How does an antibody grip a surface crowded with positive charge? The site on this archaeal PemK/MazF family toxin, from a type II toxin-antitoxin system, is rich in lysine and arginine. Their charged tips can pair with acids and their long stems can lie against nonpolar groups, but both compete well for a partner only if the contact repays the water it displaces.

Target sequence: MIIMSKPKFVEGDIVYCHLPKKEKAEFMENKLSLLLIKRSYGNFNVCRITKKLWKGVLTFKITNEDLEEGKLKAIPSYVVLEDIFTVNERRFSKRKKGKLKENVLDKIKEEIRKSIV

Starting antibody Fv: VH: QVQLVQSGAEVKKPGASVKVSCKASGYSFSDDDYHWVRQAPGQGLEWIGKIDVEDDDKHFNQKFEDRATLTVDRSTSTVYMELSSLRSEDTAVYYCAKEFEDALKYWGQGTTVTVSS VL: DIQMTQSPSSLSASVGDRVTITCRTSGNVDDDLAWYQQKPGKAPKLLIYNADTLADAVPSRFSGSGSGTDYTLTISSLQPEDFATYYCQHSYDPPWTFGGGTKVEIK

Structure prediction before any mutation:
């Protein structure tokens, strides 16, 4: 029997990664991001996490009580639900910064689902 | 490629103020914190403070809080550090640095400030 | 404020030696710890961030380890260009304090 190592990244993990700027041919370098949904070939759907509450933008507020692992440096922080990116795990920071509790991740997914329908 | 270019050397008398500029170029100016660090001759590195250039949110080392001012000019992608009520012990090289994954990855070339009677 | 105790303050070593520098923090920094190299007259250069992650273009002979309050920078095989002063820094809570530095001299 071969013992396989754990997946390096899973849904609910919080990492840094580059996110494209919609209005420019540039990237938002190294932004704190939530791994929302694992996709094929090591891709994930991700949402940006920001320390600022942006007026008129759909966000989900999180605090350190919502984390299973790690610590947010800005309390509260906000998961930006309006912008979902597809990013390959090879572009993530080598070390994760935290992980949301599964029930919190589920609430975030539900909020995104409500915003579509 | 991110580059930070600082203003030139300054010679000041005790009691004066100095304002050091740090012009950022390259990938992205907004969404990041810019830090100021100094190094007195023959001494280690000393963190002065940081500014979030998007919303002007600031944090200071308590030692400098009453004398240091951090500002930003978004139109020129420039951050400024002003230190007032200068003393001889403020003689140092002053660096600006740009944050990356909770570390200071990009550094200016340094600005020598000499305070002498 | 979290205080950083870096040791040794200086060391002498030969090319090819394994060099270990330690950084002890007065409170948990939860792996928010970076290592910098500084040569005379130059700005610091980021070597390691997040305790164990090698920065871009940094040789693999550099490594970081540790957790909580005890962190280590290791140079597995010292090279002539590694003569420099090394600093640790936490980025957990402001202020982002630095260790006192370790000057590495080649015998």
């Amino acid at each position: 029997m071969i013992i396989m190592s754990k997946p390096k990244f899973v849904e609910g993990d919080i990492v840094y990664c580059h996110l494209p700027k919609k209005e420019k041919a540039e990237f938002m370098e190294n932004k704190l991001s939530l791994l929302l949904i694992k996709r094929s070939y090591g891709n994930f759907n991700v949402c940006r996490i920001t320390k600022k509450l942006w007026k008129g933008v759909l966000t989900f507020k999180i605090t350190n009580e919502d984390l299973e692992e790690g610590k947010l440096k800005a309390i509260p922080s906000y998961v930006v639900l309006e912008d979902i990116f597809t990013v390959n795990e090879r572009r993530f920071s080598k070390r994760k910064k935290g992980k949301l509790k599964e029930n919190v991740l589920d609430k975030i997914k539900e909020e995104i689902r409500k915003s579509i329908v | 490629q991110v580059q930070l270019v600082q203003s030139g050397a300054e010679v000041k008398k005790p009691g004066a103020s100095v304002k050091v500029s740090c012009k950022a170029s390259g990938y992205s100016f907004s969404d990041d914190d810019y830090h100021w660090v100094r190094q007195a001759p023959g001494q280690g590195l000393e963190w002065i403070g940081k500014i979030d250039v998007e919303d002007d949110d600031k944090h200071f080392n308590q030692k400098f809080e009453d004398r240091a001012t951090l500002t930003v000019d978004r139109s020129t992608s420039t951050v400024y550090m002003e230190l007032s009520s200068l003393r001889s012990e403020d003689t140092a090289v002053y660096y600006c640095a740009k944050e990356f994954e909770d570390a200071l990855k990009y550094w200016g070339q340094g600005t020598t400030v000499t305070v002498s009677s | 404020d979290i205080q950083m105790t870096q040791s040794p303050s200086s060391l002498s070593a030969s090319v090819g030696d394994r060099v270990t520098i330690t950084c002890r923090t007065s409170g948990n920094v939860d792996d928010d710890l970076a290592w910098y190299q500084q040569k005379p007259g130059k700005a610091p250069k980021l070597l390691i961030y997040n305790a164990d992650t090698l920065a871009d273009a940094v040789p693999s002979r550099f490594s970081g380890s540790g957790s909580g309050t005890d962190y280590t920078l290791t140079i597995s095989s010292l090279q002539p260009e590694d003569f420099a002063t090394y600093y640790c820094q936490h980025s957990y809570d402001p202020p982002w304090t630095f260790g006192g530095g370790t000057k590495v001299e080649i015998k």

HC and LC mark the antibody's heavy and light chains, each numbered sequentially, and residues without either mark belong to the target. Every effect described here rests on how a computer model rates a predicted interface, so neither structures nor outcomes are measured. Each variant is compared with the template, the best design up to that point.

## HC 54 and LC 91

What happens with HC E54L in CDR-H2 and LC S91N in CDR-L3? The variant is a poorer predicted binder. In the template, HC Glu54 forms a salt bridge with Lys52, and LC Ser91 has a backbone hydrogen bond with Lys73. Leucine cannot pair with a charge, which may be the cost, but the model finds no reliable placement for the variant. The starting design remains the template.

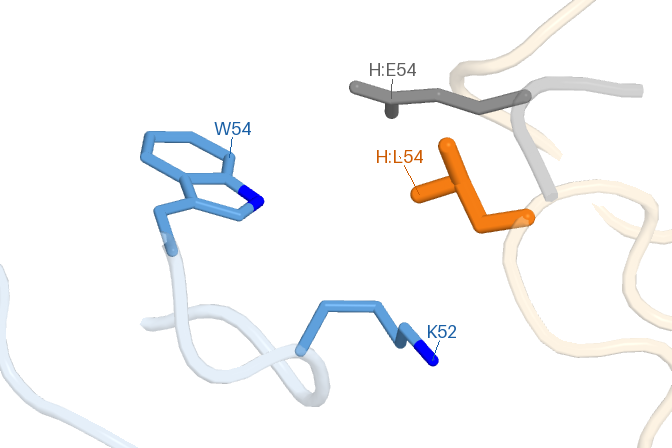
HC E54L near Lys52 and Trp54, with the old side chain gray, the new one orange and target residues blue. Dashes in these pictures mark polar contacts in a single prediction; the text follows the consensus of the predictions, so the two can differ.

## HC 101 and LC 93

How do HC E101D in CDR-H3 and LC D93F in CDR-L3 fare? They are predicted to diminish binding and are dropped. The first shortens a side chain resting against Tyr16 and Asn30, and the second removes the acid paired with Lys71. Either could matter, and the predicted arrangement is too uncertain to show new contacts.

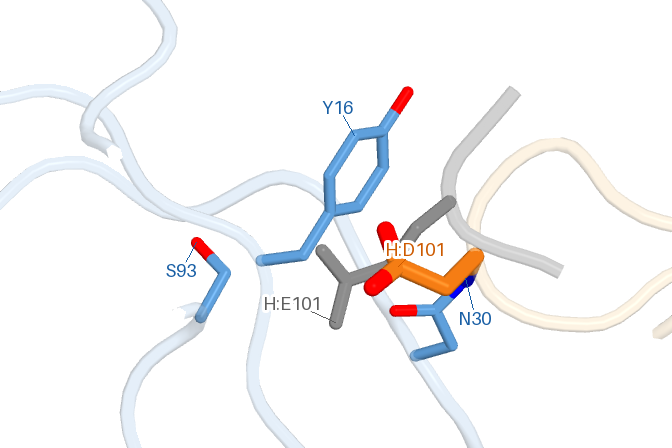
HC E101D with Tyr16, Asn30 and Ser93.

## HC 53 and LC 32

What comes of HC V53L in CDR-H2 with LC D32F in CDR-L1? This variant is more likely to bind, by the model, and becomes the template. HC 53 has no lasting target contact either way. LC 32 trades salt bridges with Lys73 and Lys97 for nonpolar contact with Lys71, Lys73 and Lys97, suggesting that lysine stems suit an aromatic ring.

The surroundings shift too. LC Asp30 meets Lys71, while LC Leu54 and LC Asp56 engage Lys94. LC Asp93 loses Lys71, and CDR-H3 gives up some contact with Glu29 and Asn30.

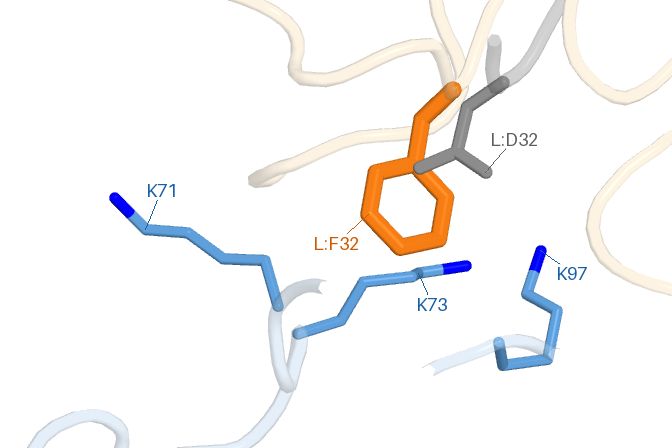
LC D32F with Lys71, Lys73 and Lys97.

## HC 28 and LC 52

What about HC S28G in CDR-H1 and LC D52L in CDR-L2? The pair is predicted to stabilize the complex, and both edits enter the template. HC 28 only grazes Phe27 and Glu29, before and after. LC 52 loses its salt bridge with Arg95, as does LC Asp31, while LC Thr53 leaves Lys94 to hydrogen-bond with Arg95. These contacts do not readily explain the gain.

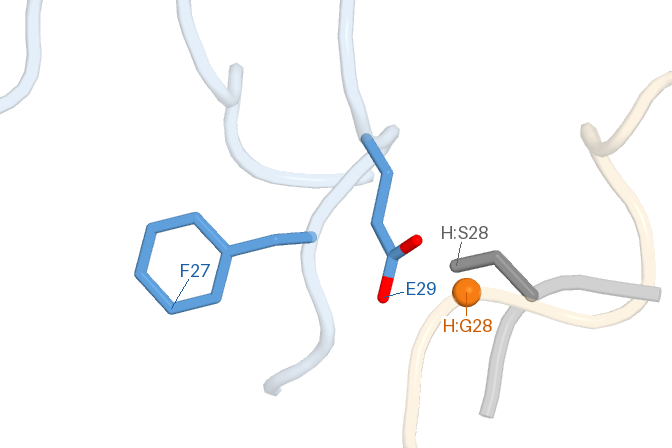
HC S28G beside Phe27 and Glu29.

## HC 31 and HC 101

What follows from HC D31S in CDR-H1 together with HC E101D? The variant is far less likely to bind, by the model, and is set aside. HC Ser31 hydrogen-bonds to Lys31 but lacks the aspartate's close fit against Met28 and Lys31. HC Asp101 keeps Tyr16 and Asn30, loses Ser93 and gains a salt bridge with Lys97. LC Thr53 returns from Arg95 to Lys94. The new polar bonds may not repay the lost fit.

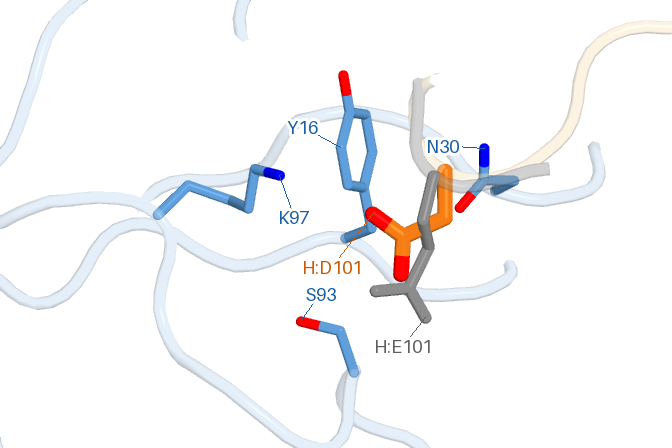
HC E101D with Tyr16, Asn30, Ser93 and Lys97.

## HC 31 and HC 57

How does HC D31N do alongside HC D57E in CDR-H2? Predicted binding is about unchanged, so the template stays. Asparagine, shaped much like aspartate, keeps the Met28 contact and the backbone hydrogen bond with Lys31, which hints that charge is dispensable here. The longer HC Glu57 pairs with Lys52 as well as Lys51, without net benefit to the variant.

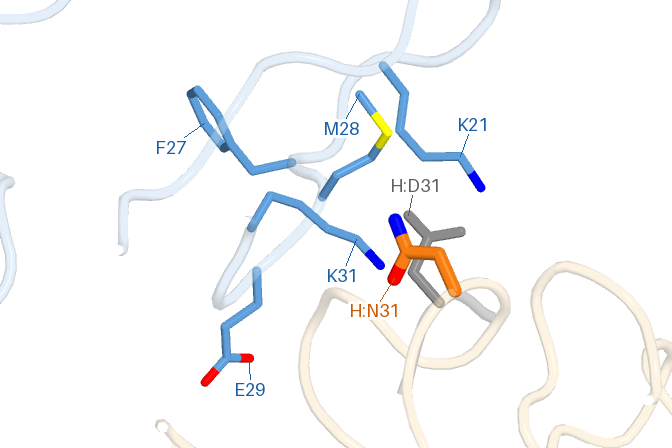
HC D31N among Lys21, Phe27, Met28, Glu29 and Lys31.

## HC 28 and HC 102

Where do HC G28R and, in CDR-H3, HC D102Y lead? They give a much poorer predicted binder, with no dependable docking, and neither is kept. HC Asp102 hydrogen-bonds to Tyr16 and bridges Lys73 and Lys97, a role that bulky, neutral tyrosine probably cannot fill. The arginine also adds bulk and positive charge near Phe27 and Glu29, so the blame may be shared.

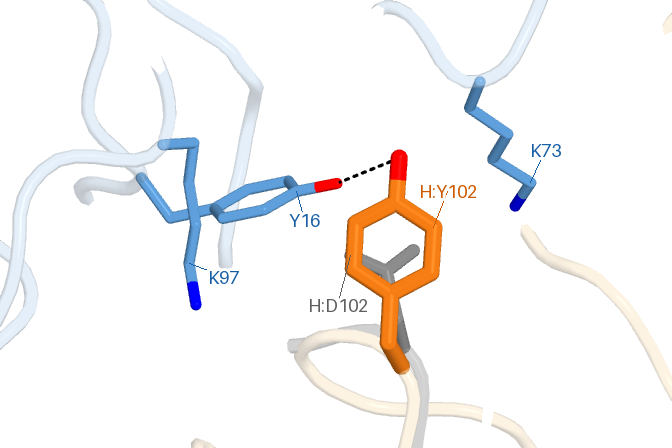
HC D102Y with Tyr16, Lys73 and Lys97.

## HC 33 and HC 56

What is the effect of HC D33K in CDR-H1 and HC D56G in CDR-H2? They are predicted to boost binding, and the variant becomes the template. Neither position holds the target steadily before or after, although HC Asp33 pairs with Lys51 in the starting design. Nearby, HC Asp55 moves its salt bridge from Lys52 to Lys51, and HC Asp57 picks up Lys52. LC Leu52 also settles against Arg95. The effect looks indirect, perhaps because less crowded negative charge or a flexible glycine lets CDR-H2 adjust.

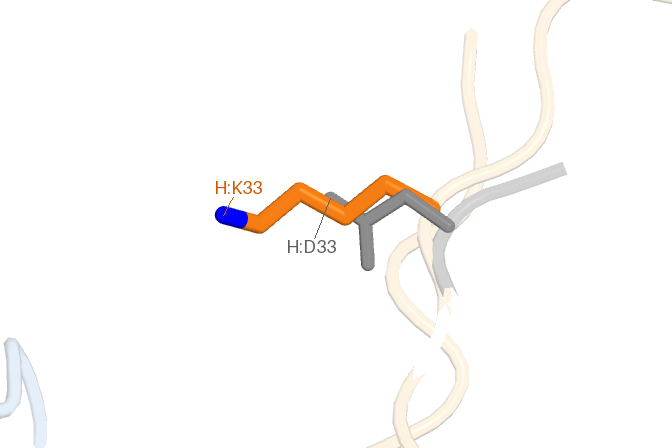
HC D33K, with no target residue close enough to be drawn.

## HC 27 and LC 94

Do HC Y27P in CDR-H1 and LC P94D in CDR-L3 make a difference? The variant is about as likely to bind, by the model, and is not adopted. HC Pro27 sits more closely against Glu29 than the tyrosine does, while LC 94 has no consistent partner in either form. Elsewhere, gains at Arg95 and Lys97 accompany the loss of LC Tyr92's contact with Lys73.

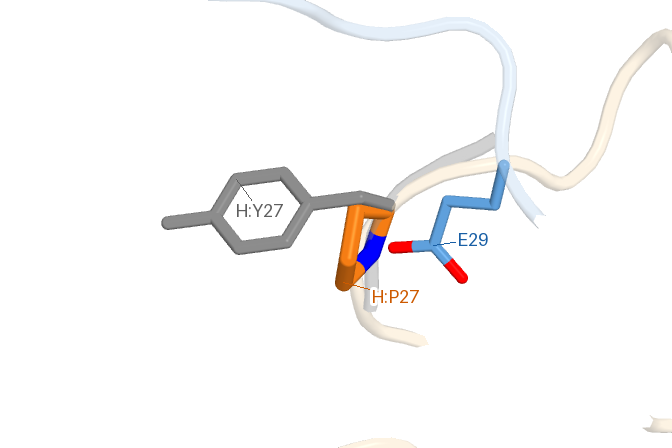
HC Y27P beside Glu29.

## HC 27 and HC 31

What if CDR-H1 takes both HC Y27R and HC D31I? The edits are predicted to destabilize the complex, and the template stands. Neither new residue keeps a steady hold on the target. HC 27 has only a faint touch on Glu29 to lose, whereas HC 31 gives up Met28 and Lys31. Branched, nonpolar isoleucine may fit poorly there.

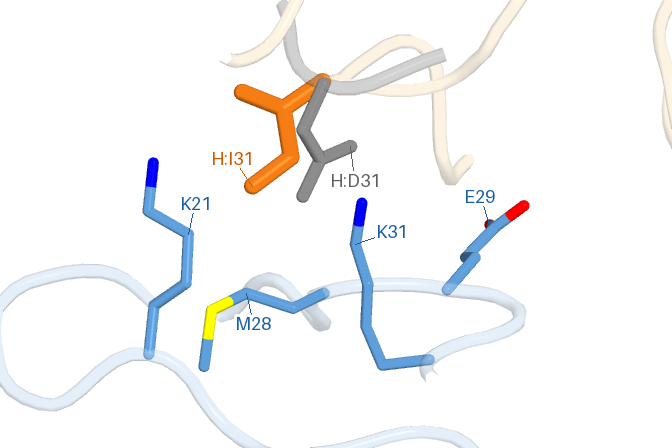
HC D31I with Lys21, Met28, Glu29 and Lys31.

## HC 27 and LC 92

How does HC Y27P fare with LC Y92A in CDR-L3? The result is a comparable predicted binder, and the template is retained. The proline just brushes Glu29, and alanine leaves only a trace of the tyrosine's contact with Lys73. That ring seems to contribute little, possibly because LC Phe32 lies against the same lysine.

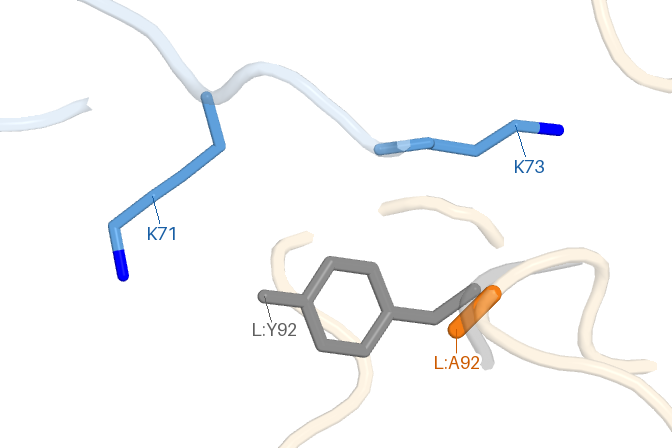
LC Y92A with Lys71 and Lys73.

## HC 31 and HC 54

What do HC D31Y and HC E54Y do together? They are predicted to diminish binding sharply and are discarded. In the template, HC Asp31 nestles against Met28 and Lys31, and HC Glu54 now forms salt bridges with Lys31 and Arg48. Large neutral rings would plausibly disrupt this cluster, though the model cannot settle on a structure.

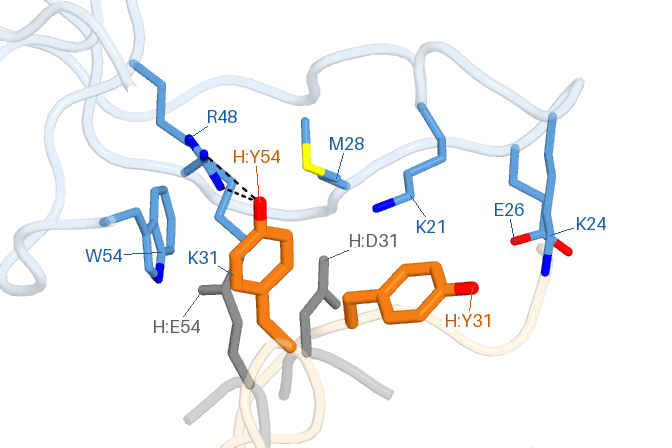
HC D31Y and HC E54Y with nearby target residues, including Met28, Lys31 and Arg48.

## LC 30 and LC 52

What results from LC D30G in CDR-L1 and LC L52Y? The predicted stability of the complex hardly moves, so the template carries on. Glycine gives up the salt bridge with Lys71, tyrosine only skims Arg95 where leucine rests against it, and HC Asp31 loses its backbone hydrogen bond with Lys31. Individually, these contacts appear not to be essential.

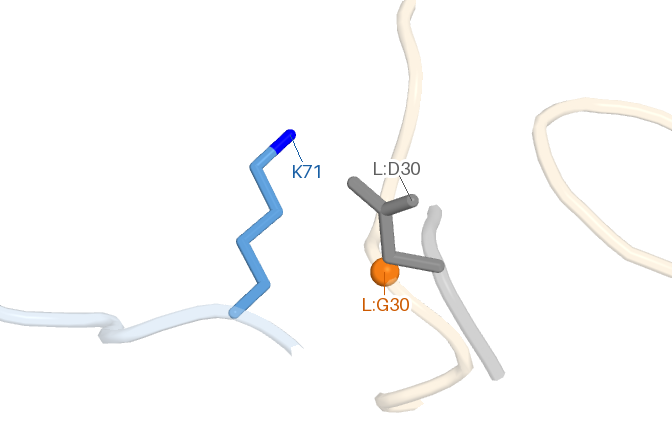
LC D30G beside Lys71.

## HC 31 and LC 32

How about HC D31Y with LC F32D, which restores the original acid? This variant is less likely to bind, by the model, and is not kept. HC Tyr31 retains Met28 and the backbone bond with Lys31, and adds a hydrogen bond to Lys21. LC Asp32 regains its salt bridges with Lys73 and Lys97, and LC Asp31 pairs with Arg95. However, the close fit of LC Asp30 on Lys71 and LC Tyr92 on Lys73 disappears. The ring at LC 32 may help seat these neighbors.

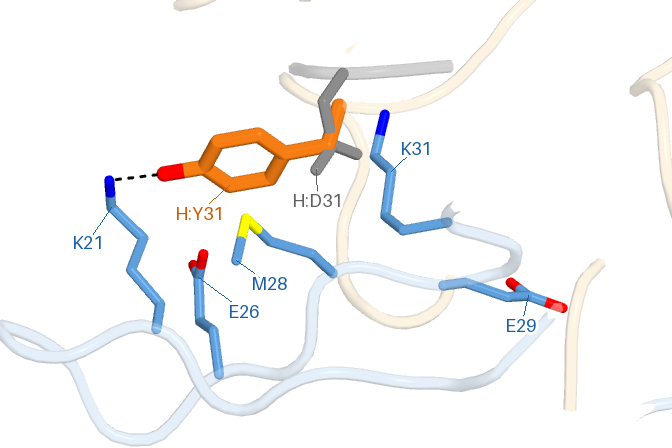
HC D31Y with Lys21, Glu26, Met28, Glu29 and Lys31.

## HC 31 and LC 32, other side chains

What happens with HC D31S and LC F32E? The pair is predicted to destabilize the complex greatly, leaving the template in place. Serine keeps only the backbone bond with Lys31. Glutamate pairs with Lys73, but LC Asp30, LC Leu52 and LC Tyr92 lose their snug contacts, while the HC gains some at Glu26 and Lys51. An acid again seems a weak substitute for the ring, although HC Ser31 may share responsibility.

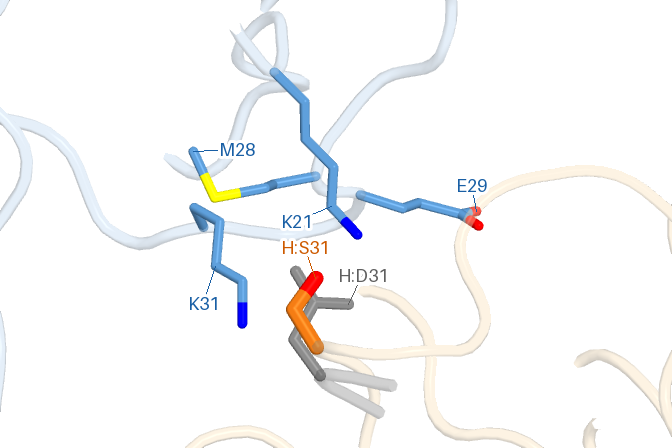
HC D31S with Lys21, Met28, Glu29 and Lys31.

## HC 102 and LC 54

What comes of HC D102W with LC L54Y in CDR-L2? The variant is a far poorer predicted binder, cannot be positioned with confidence, and is dropped. Tryptophan removes the charge held between Lys73 and Lys97 and adds bulk beside Tyr16. LC Leu54 bonds to Lys94 through the backbone, which tyrosine could in principle preserve, so HC 102 is the likelier cause.

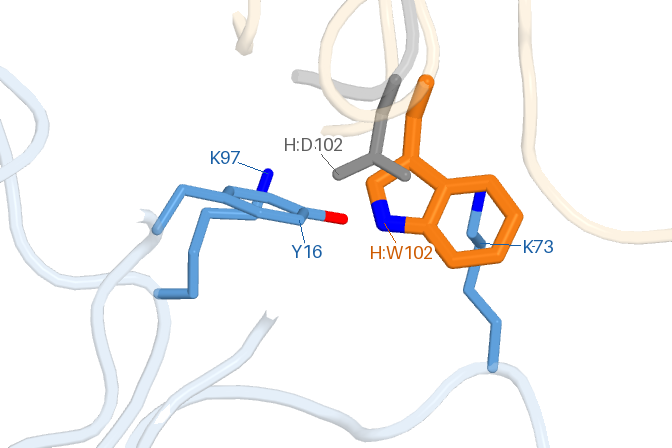
HC D102W with Tyr16, Lys73 and Lys97, the variant laid onto the earlier design's pose.

## HC 27 and LC 50

How do HC Y27D and, in CDR-L2, LC N50S perform? Predicted binding stays about level, and the template is unchanged. HC Asp27 brings a like charge close to Glu29 with no evident net penalty. LC Ser50 keeps the asparagine's hydrogen bond with Lys97, suggesting that either small polar side chain serves.

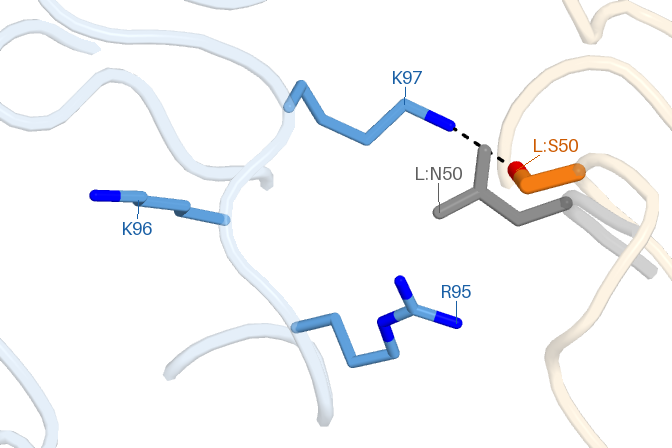
LC N50S with Arg95, Lys96 and Lys97.

## What the target asks for

The best design carries HC S28G, D33K, V53L and D56G, with LC D32F and D52L. It is a far better predicted binder than the start, though its modelled interface is only moderately confident.

Final sequence: VH: QVQLVQSGAEVKKPGASVKVSCKASGYGFSDDKYHWVRQAPGQGLEWIGKIDLEDGDKHFNQKFEDRATLTVDRSTSTVYMELSSLRSEDTAVYYCAKEFEDALKYWGQGTTVTVSS VL: DIQMTQSPSSLSASVGDRVTITCRTSGNVDDFLAWYQQKPGKAPKLLIYNALTLADAVPSRFSGSGSGTDYTLTISSLQPEDFATYYCQHSYDPPWTFGGGTKVEIK

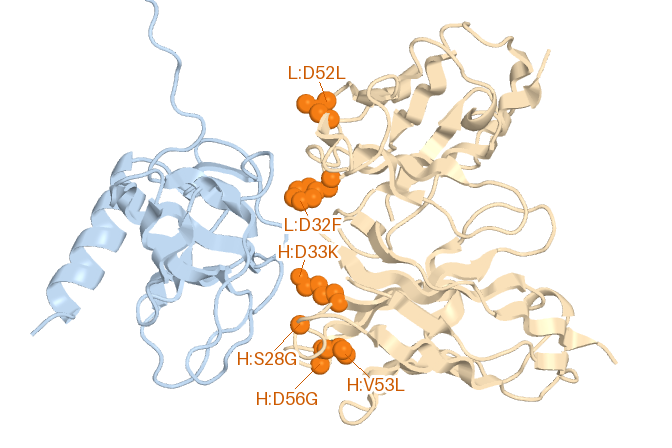
The final complex, target pale blue and binder pale orange, with side chains that differ from the start as orange spheres.

Because the edits come in pairs, lessons about single positions are inferences. The predictions favor well-placed acids: HC Asp102 among Tyr16, Lys73 and Lys97, and HC Glu54 facing Lys31 and Arg48, supported by CDR-H2 acids at Lys51 and Lys52. They also favor glutamate at HC 101 against Tyr16, aspartate or asparagine at HC 31 against Met28 and Lys31, and phenylalanine at LC 32 along Lys73. LC 50 accepts a small hydrogen-bonding residue, while HC 27 and LC 92 appear more forgiving.

The predictions discourage aromatic rings at HC 102, neutral bulk at HC 54, serine or bulky residues at HC 31, and acids at LC 32. Even on this positive surface, they favor a mix of charge pairing and nonpolar fit over adding acids wherever possible.